Engineer: The target is a peptidase S24/S26A/S26B/S26C domain-containing protein from Rikenellaceae. Its sequence is: MMIVNNDAFFASVIDLLREGKRVTIPVKGTSMLPFIVAERDLVVLEGIEATSPAGKPRRLADRGDVVLFRFNNHYVLHRVLDFAAGGDAVIQGDGVLAAKEHCTRDEIYARVVSILKDGTRPVDVTSKIYLLKVRIWLLATPFRRILLGIRRRLEWLSASK

The starting design, a 63-residue minibinder, is: DKHFSEDEMKLDFIAFKFLFLILMIIEEVVESSGKFSKKEKEKFRKFIEKIEKKFLKFIDKNQ

Co-folded model of the target and the binder:
Amino acid sequence: MMIVNNDAFFASVIDLLREGKRVTIPVKGTSMLPFIVAERDLVVLEGIEATSPAGKPRRLADRGDVVLFRFNNHYVLHRVLDFAAGGDAVIQGDGVLAAKEHCTRDEIYARVVSILKDGTRPVDVTSKIYLLKVRIWLLATPFRRILLGIRRRLEWLSASK
Amino acid sequence: DKHFSEDEMKLDFIAFKFLFLILMIIEEVVESSGKFSKKEKEKFRKFIEKIEKKFLKFIDKNQ
């Protein structure tokens, strides 16, 4: 699928999410390595609300969720690290070494509810093993340069065969 | 065992975490590679899952 205009594309995605539909989209860039690989993986999005209405199932973004949000007039897909005291989200790409984003809850439109490896094989983002991988990866943030460097070297060796 | 020395427990968790990170990276490289068949990737994935289950059981016993 070719994305001709990012703003028009995401406006359509957000409209479908607000109708309660799940939307599957491609990923660009390397900022969600190692968990989501551009040009290989797809993500399934579900719309969220800024707060949970009383008596209804939770539709909020939580710590550890990968979210679609608006930042500096771009749509970005990164992981929520925490929420500040005022309720704003602190966000960072898994493959990003240091830079973090801050946004209001109103600027978060969706969360990833499934990752389709190779576009077809679903990863259960609620499983213990997935959440453990995420936790360990986030704890290893100071070593990301080394870990991502190892990954790149291993990819090179794998491609040479 | 909750009676492990603090140094021994910290070392075991550190080594465990590094091994888990390396396995996670290797798995993603294999999955992204064009050199392996779908069946070869599945065999490797299942091998990694066995190791991951052992690590998960270790964590559950030490909570």

Where does it sit?

Analyst: Its two helices lie against the target's largely hydrophobic C-terminal helices and nearby loops. Every structure and binding change here is a computed prediction, not a measurement.

Engineer: What does F20K/E28K/I59L do to the binder?

Analyst: Predicted binding is sharply reduced, and the pose is too uncertain to assign contacts. Originally, F20 rests against target I129, L132, K133 and I136, E28 pairs with R40 and K117, and I59 touches L132. The lysines could put charge in a greasy patch and repel basic neighbours, but no single mutation can be blamed.

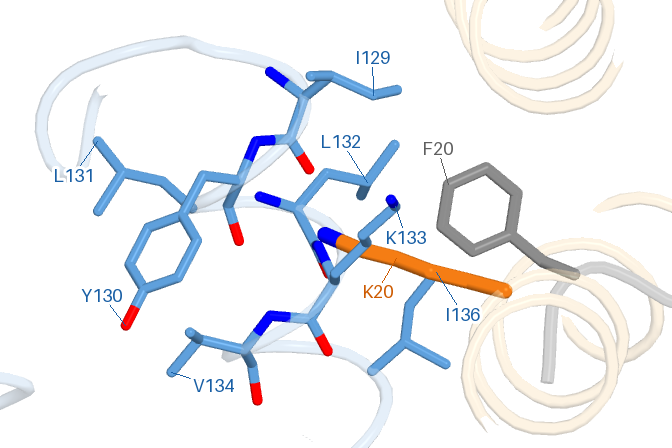
F20K laid onto the earlier pose near target I129, L132, K133 and I136, with the old side chain gray, the new orange and target residues blue. Only one of the repeated predictions is pictured each time, with dashes for its possible hydrogen bonds; some don't hold up in repeat predictions, and the text doesn't count them.

Engineer: And L21F?

Analyst: It is expected to hurt, and again gives no reliable pose. Binder L21 nestles among target I136, W137, A140 and L147, where a ring may be too bulky.

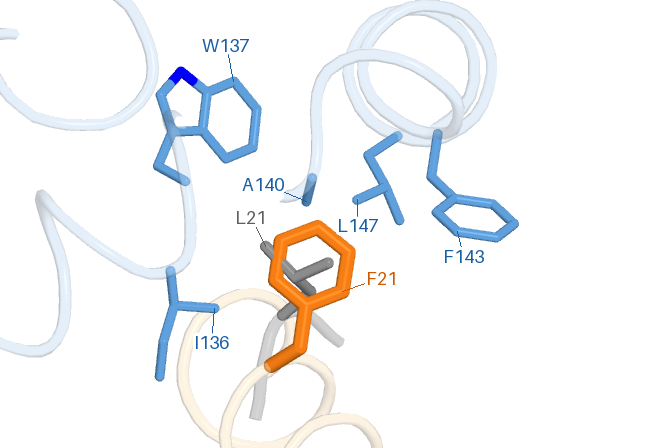
L21F beside target I136, W137, A140 and L147.

Engineer: What about L21A/I59V/D60E?

Analyst: Predicted binding is improved, making this candidate the running best. Binder A21 keeps only target L147, V59 lets go of L132, and the longer E60 forms a salt bridge with K128, which D60 only grazes. Binder F18 also reaches L147. A closer fit or the salt bridge could be responsible.

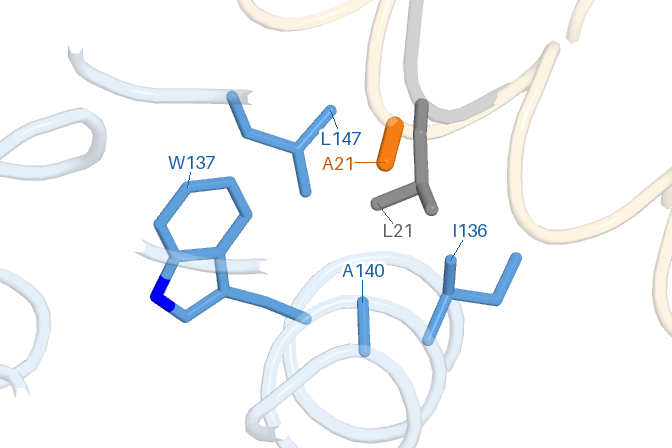
L21A beside target I136, W137, A140 and L147.

Engineer: Does D7L change anything?

Analyst: Predicted binding is essentially unchanged, so D7 stays. Neither side chain engages the target consistently.

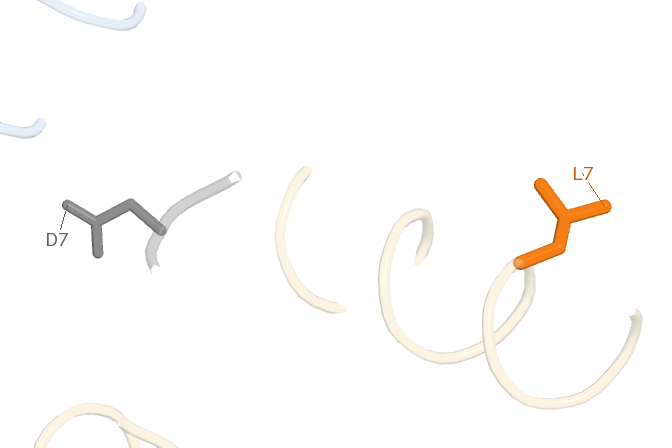
D7L, with the old binder laid onto the new pose and no target residue nearby.

Engineer: How does I26Q fare?

Analyst: Predicted binding is much weaker. Binder I26 only brushes target L154, and Q26 loses that, which hardly explains so large a drop. Isoleucine may support the binder's own fold.

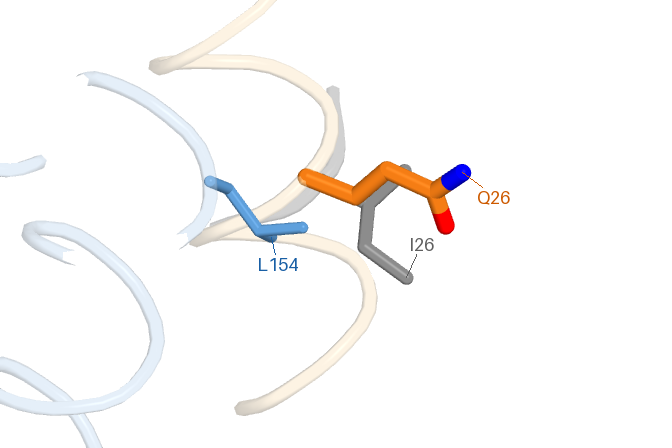
I26Q near target L154.

Engineer: And E31Q?

Analyst: It is predicted to be beneficial and joins the running best. Binder E31 pairs with target R121 but lies near the acidic D118. Neutral Q31 gives up that salt bridge and makes a backbone hydrogen bond with R40. Relief from repulsion plausibly outweighs the loss.

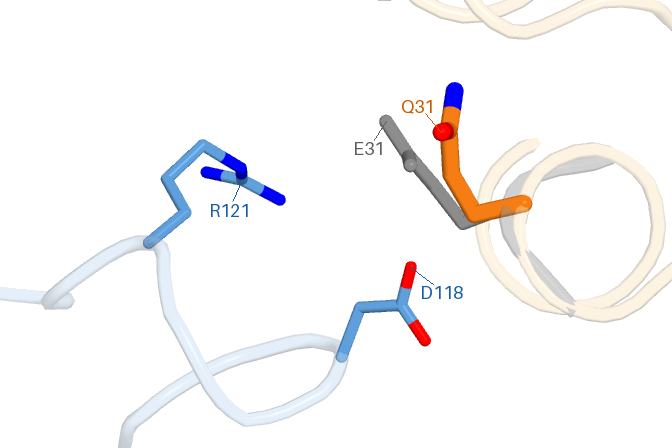
E31Q near target D118 and R121.

Engineer: What about K2N?

Analyst: It is predicted to be neutral and is not kept. Neither residue at this end of the binder has a lasting target contact.

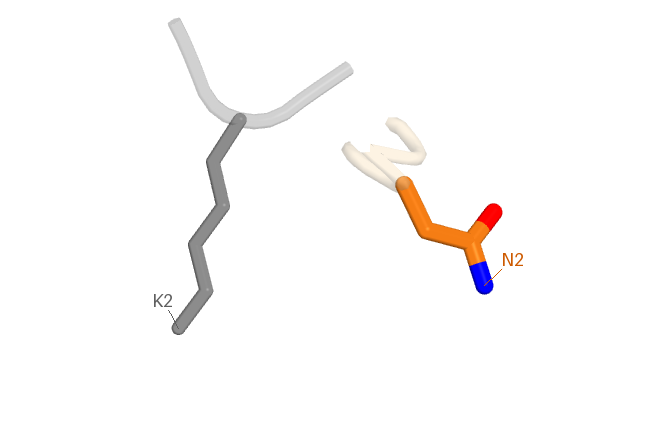
K2N, with the old binder laid onto the new pose and no target residue nearby.

Engineer: What comes of I26M/V29I/R45Y?

Analyst: Predicted binding is reduced. Binder M26 still skims target L154, I29 extends from L154 to R151 and E155, and Y45 stays against R121 without arginine's like charge. These changes look favorable, so the contacts leave the decline unexplained.

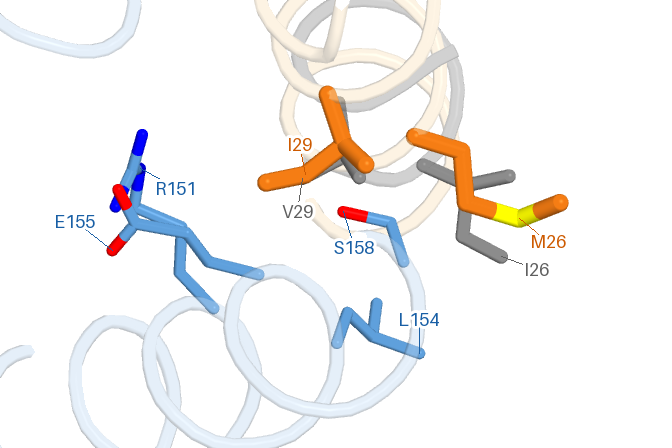
V29I and I26M near target R151, L154, E155 and S158.

Engineer: And A21D/Q31D/V59F?

Analyst: The combination is expected to hurt. Binder D21 adds target W137 to its L147 contact, D31 restores the R121 salt bridge, and F59 reaches R135 as well as L132. Burying aspartate among hydrophobic residues may cost more than these gain, though it is not isolated here.

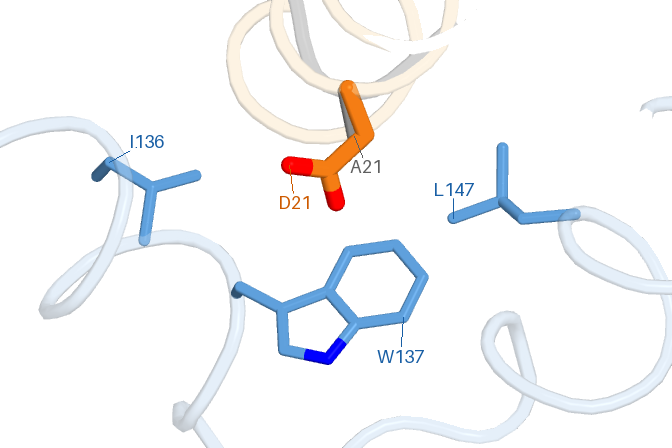
A21D beside target I136, W137 and L147.

Engineer: What does F20Y do?

Analyst: Predicted binding is far weaker. Either binder ring touches target K133 and I136, so the contacts offer no explanation. The added hydroxyl may be buried without a partner.

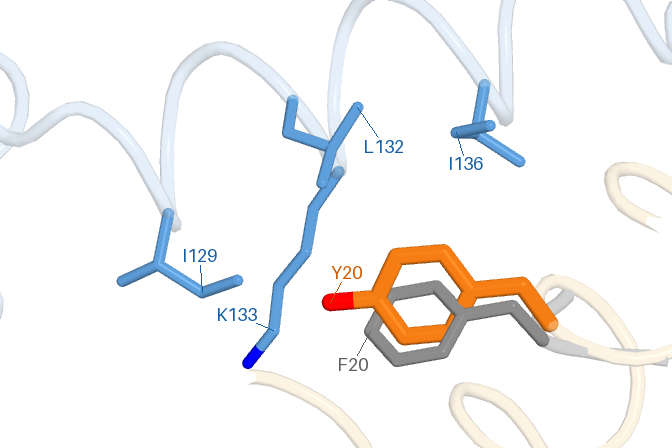
F20Y beside target I129, L132, K133 and I136.

Engineer: How about K35M?

Analyst: It is predicted to be strongly deleterious. Binder K35, in the loop, hydrogen-bonds to the backbone of target L157 and leans on S158. Methionine keeps only the S158 contact, suggesting that the lysine's amine anchors the loop.

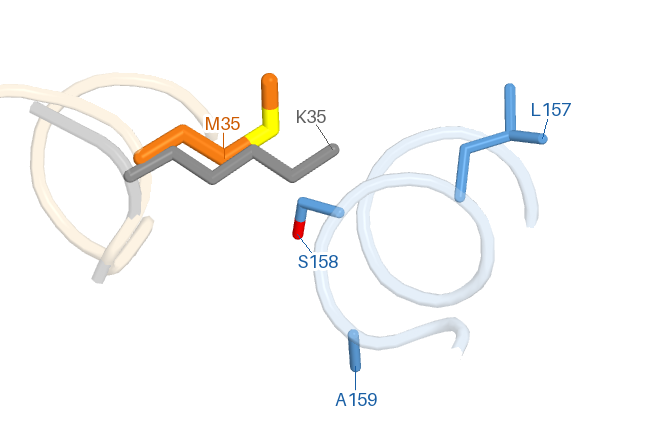
K35M near target L157, S158 and A159.

Engineer: And K17I?

Analyst: Predicted binding is stronger, and I17 enters the running best. Binder K17 lies against target I136 and L139, and isoleucine adds A140, probably suiting this nonpolar patch better than a charged residue. Nearby, binder I14 gains F143, F18 gains I146 and A21 gains W137.

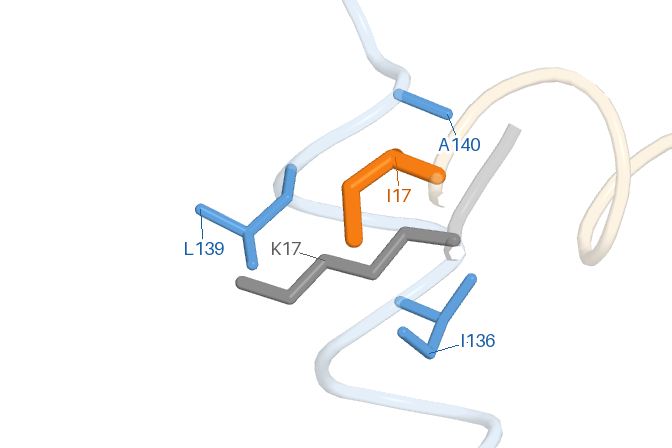
K17I beside target I136, L139 and A140.

Engineer: What happens with F20M?

Analyst: Predicted binding is about the same, so F20 remains. Methionine preserves the contact with target I136, suggesting that nonpolar character matters more than a ring.

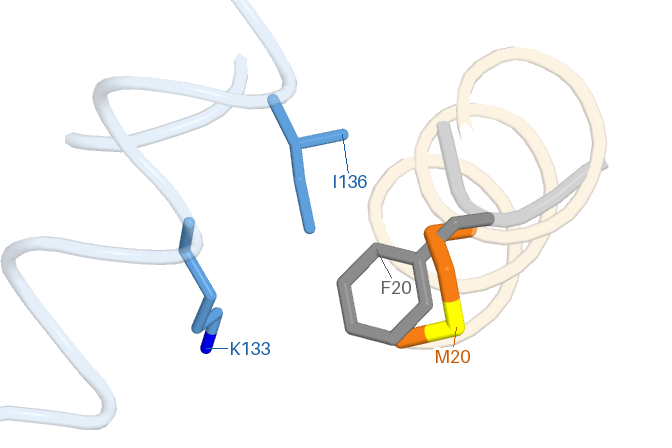
F20M beside target K133 and I136.

Engineer: And D7E/F18I/F20M?

Analyst: This candidate is predicted to be neutral and is set aside. Binder position 7 stays clear of the target, and M20 holds I136. I18 retains F143 but loses I146 and L147, with no evident cost in this combination.

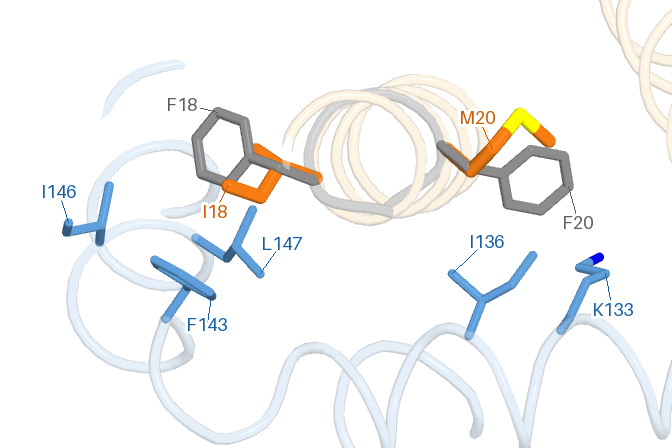
F18I and F20M near target K133, I136, F143, I146 and L147.

Engineer: What about V29D?

Analyst: It is expected to hurt. Both binder residues touch target L154, but a carboxylate is a poor partner for leucine and may also be repelled by nearby E155.

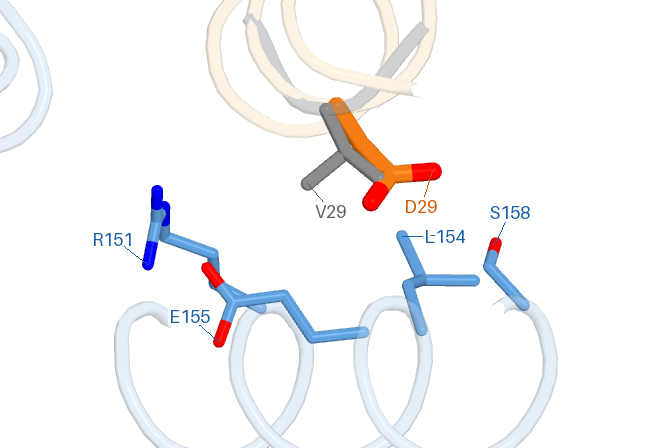
V29D near target R151, L154, E155 and S158.

Engineer: Does M9Q matter?

Analyst: Predicted binding is effectively unchanged, and M9 stays. Neither side chain settles against the target.

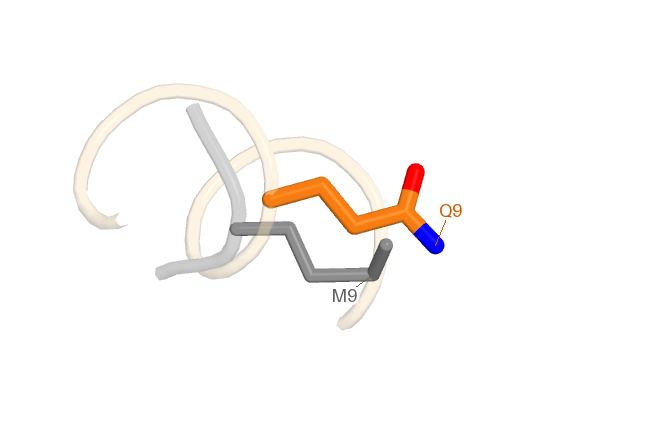
M9Q, with no target residue close enough to draw.

Engineer: How does I25Q compare?

Analyst: Predicted binding is weaker. Binder I25 spans target P34, W137 and R151, whereas glutamine keeps only W137. A polar amide seems to fill this space between loop and helices less well.

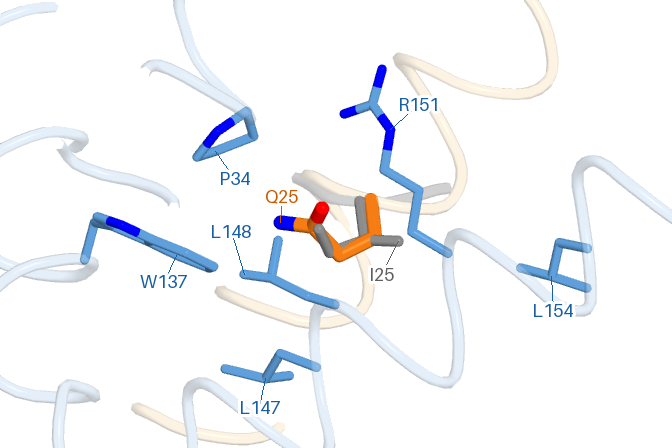
I25Q among target P34, W137, L147, R151 and L154.

Engineer: And I17P/K35M/E60H?

Analyst: Predicted binding is greatly reduced. Binder P17 loses target L139 and A140, scarcely reaches I136 and may distort its helix. M35 loses the L157 hydrogen bond, and H60 the K128 salt bridge. K35M is strongly deleterious alone in the earlier prediction, so the others' share is unclear.

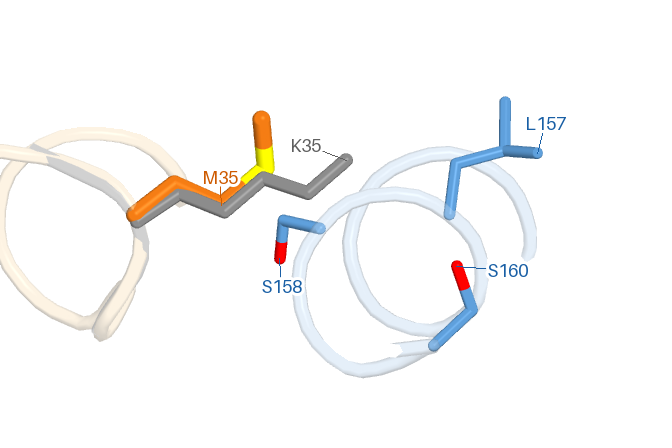
K35M near target L157, S158 and S160.

Engineer: Which design is best overall?

Analyst: The one carrying K17I/L21A/E31Q/I59V/D60E, with a confidently modelled interface and much stronger predicted binding than the start. Its sequence is: DKHFSEDEMKLDFIAFIFLFAILMIIEEVVQSSGKFSKKEKEKFRKFIEKIEKKFLKFVEKNQ

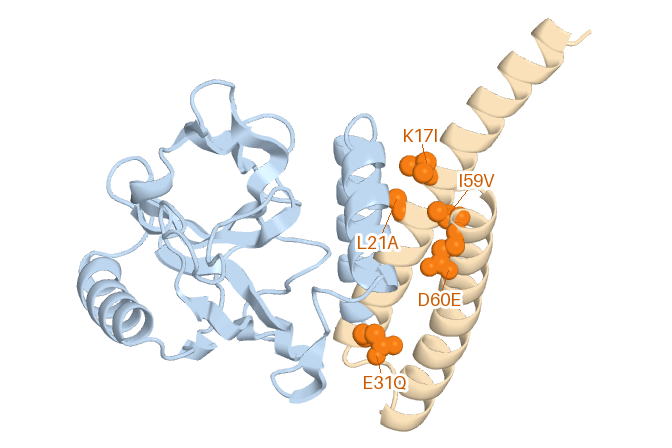
The final complex, with the target pale blue, the binder pale orange and side chains that differ from the start as orange spheres.

Engineer: What does this target want from a binder?

Analyst: The predictions favor a nonpolar face on the binder's first helix: I17 against target I136, L139 and A140, phenylalanine or methionine at 20 against I136, I25 between P34 and W137, and V29 against L154. Binder I14, F18 and M24 extend that face, and I26 is worth keeping despite its marginal contact.

Around the edge, they favor neutral Q31 near target D118 and R40, and K35 bonding to the L157 backbone. A small residue at binder position 21 and E60 facing target K128 also look suitable, though their support comes from a combined change. Binder positions 2, 7 and 9 tolerate the substitutions tried.

The predictions argue against tyrosine at binder position 20, phenylalanine at 21, glutamine at 25 or 26, aspartate at 29 and methionine at 35. Less certainly, they discourage charge at 20 or 21 and proline at 17.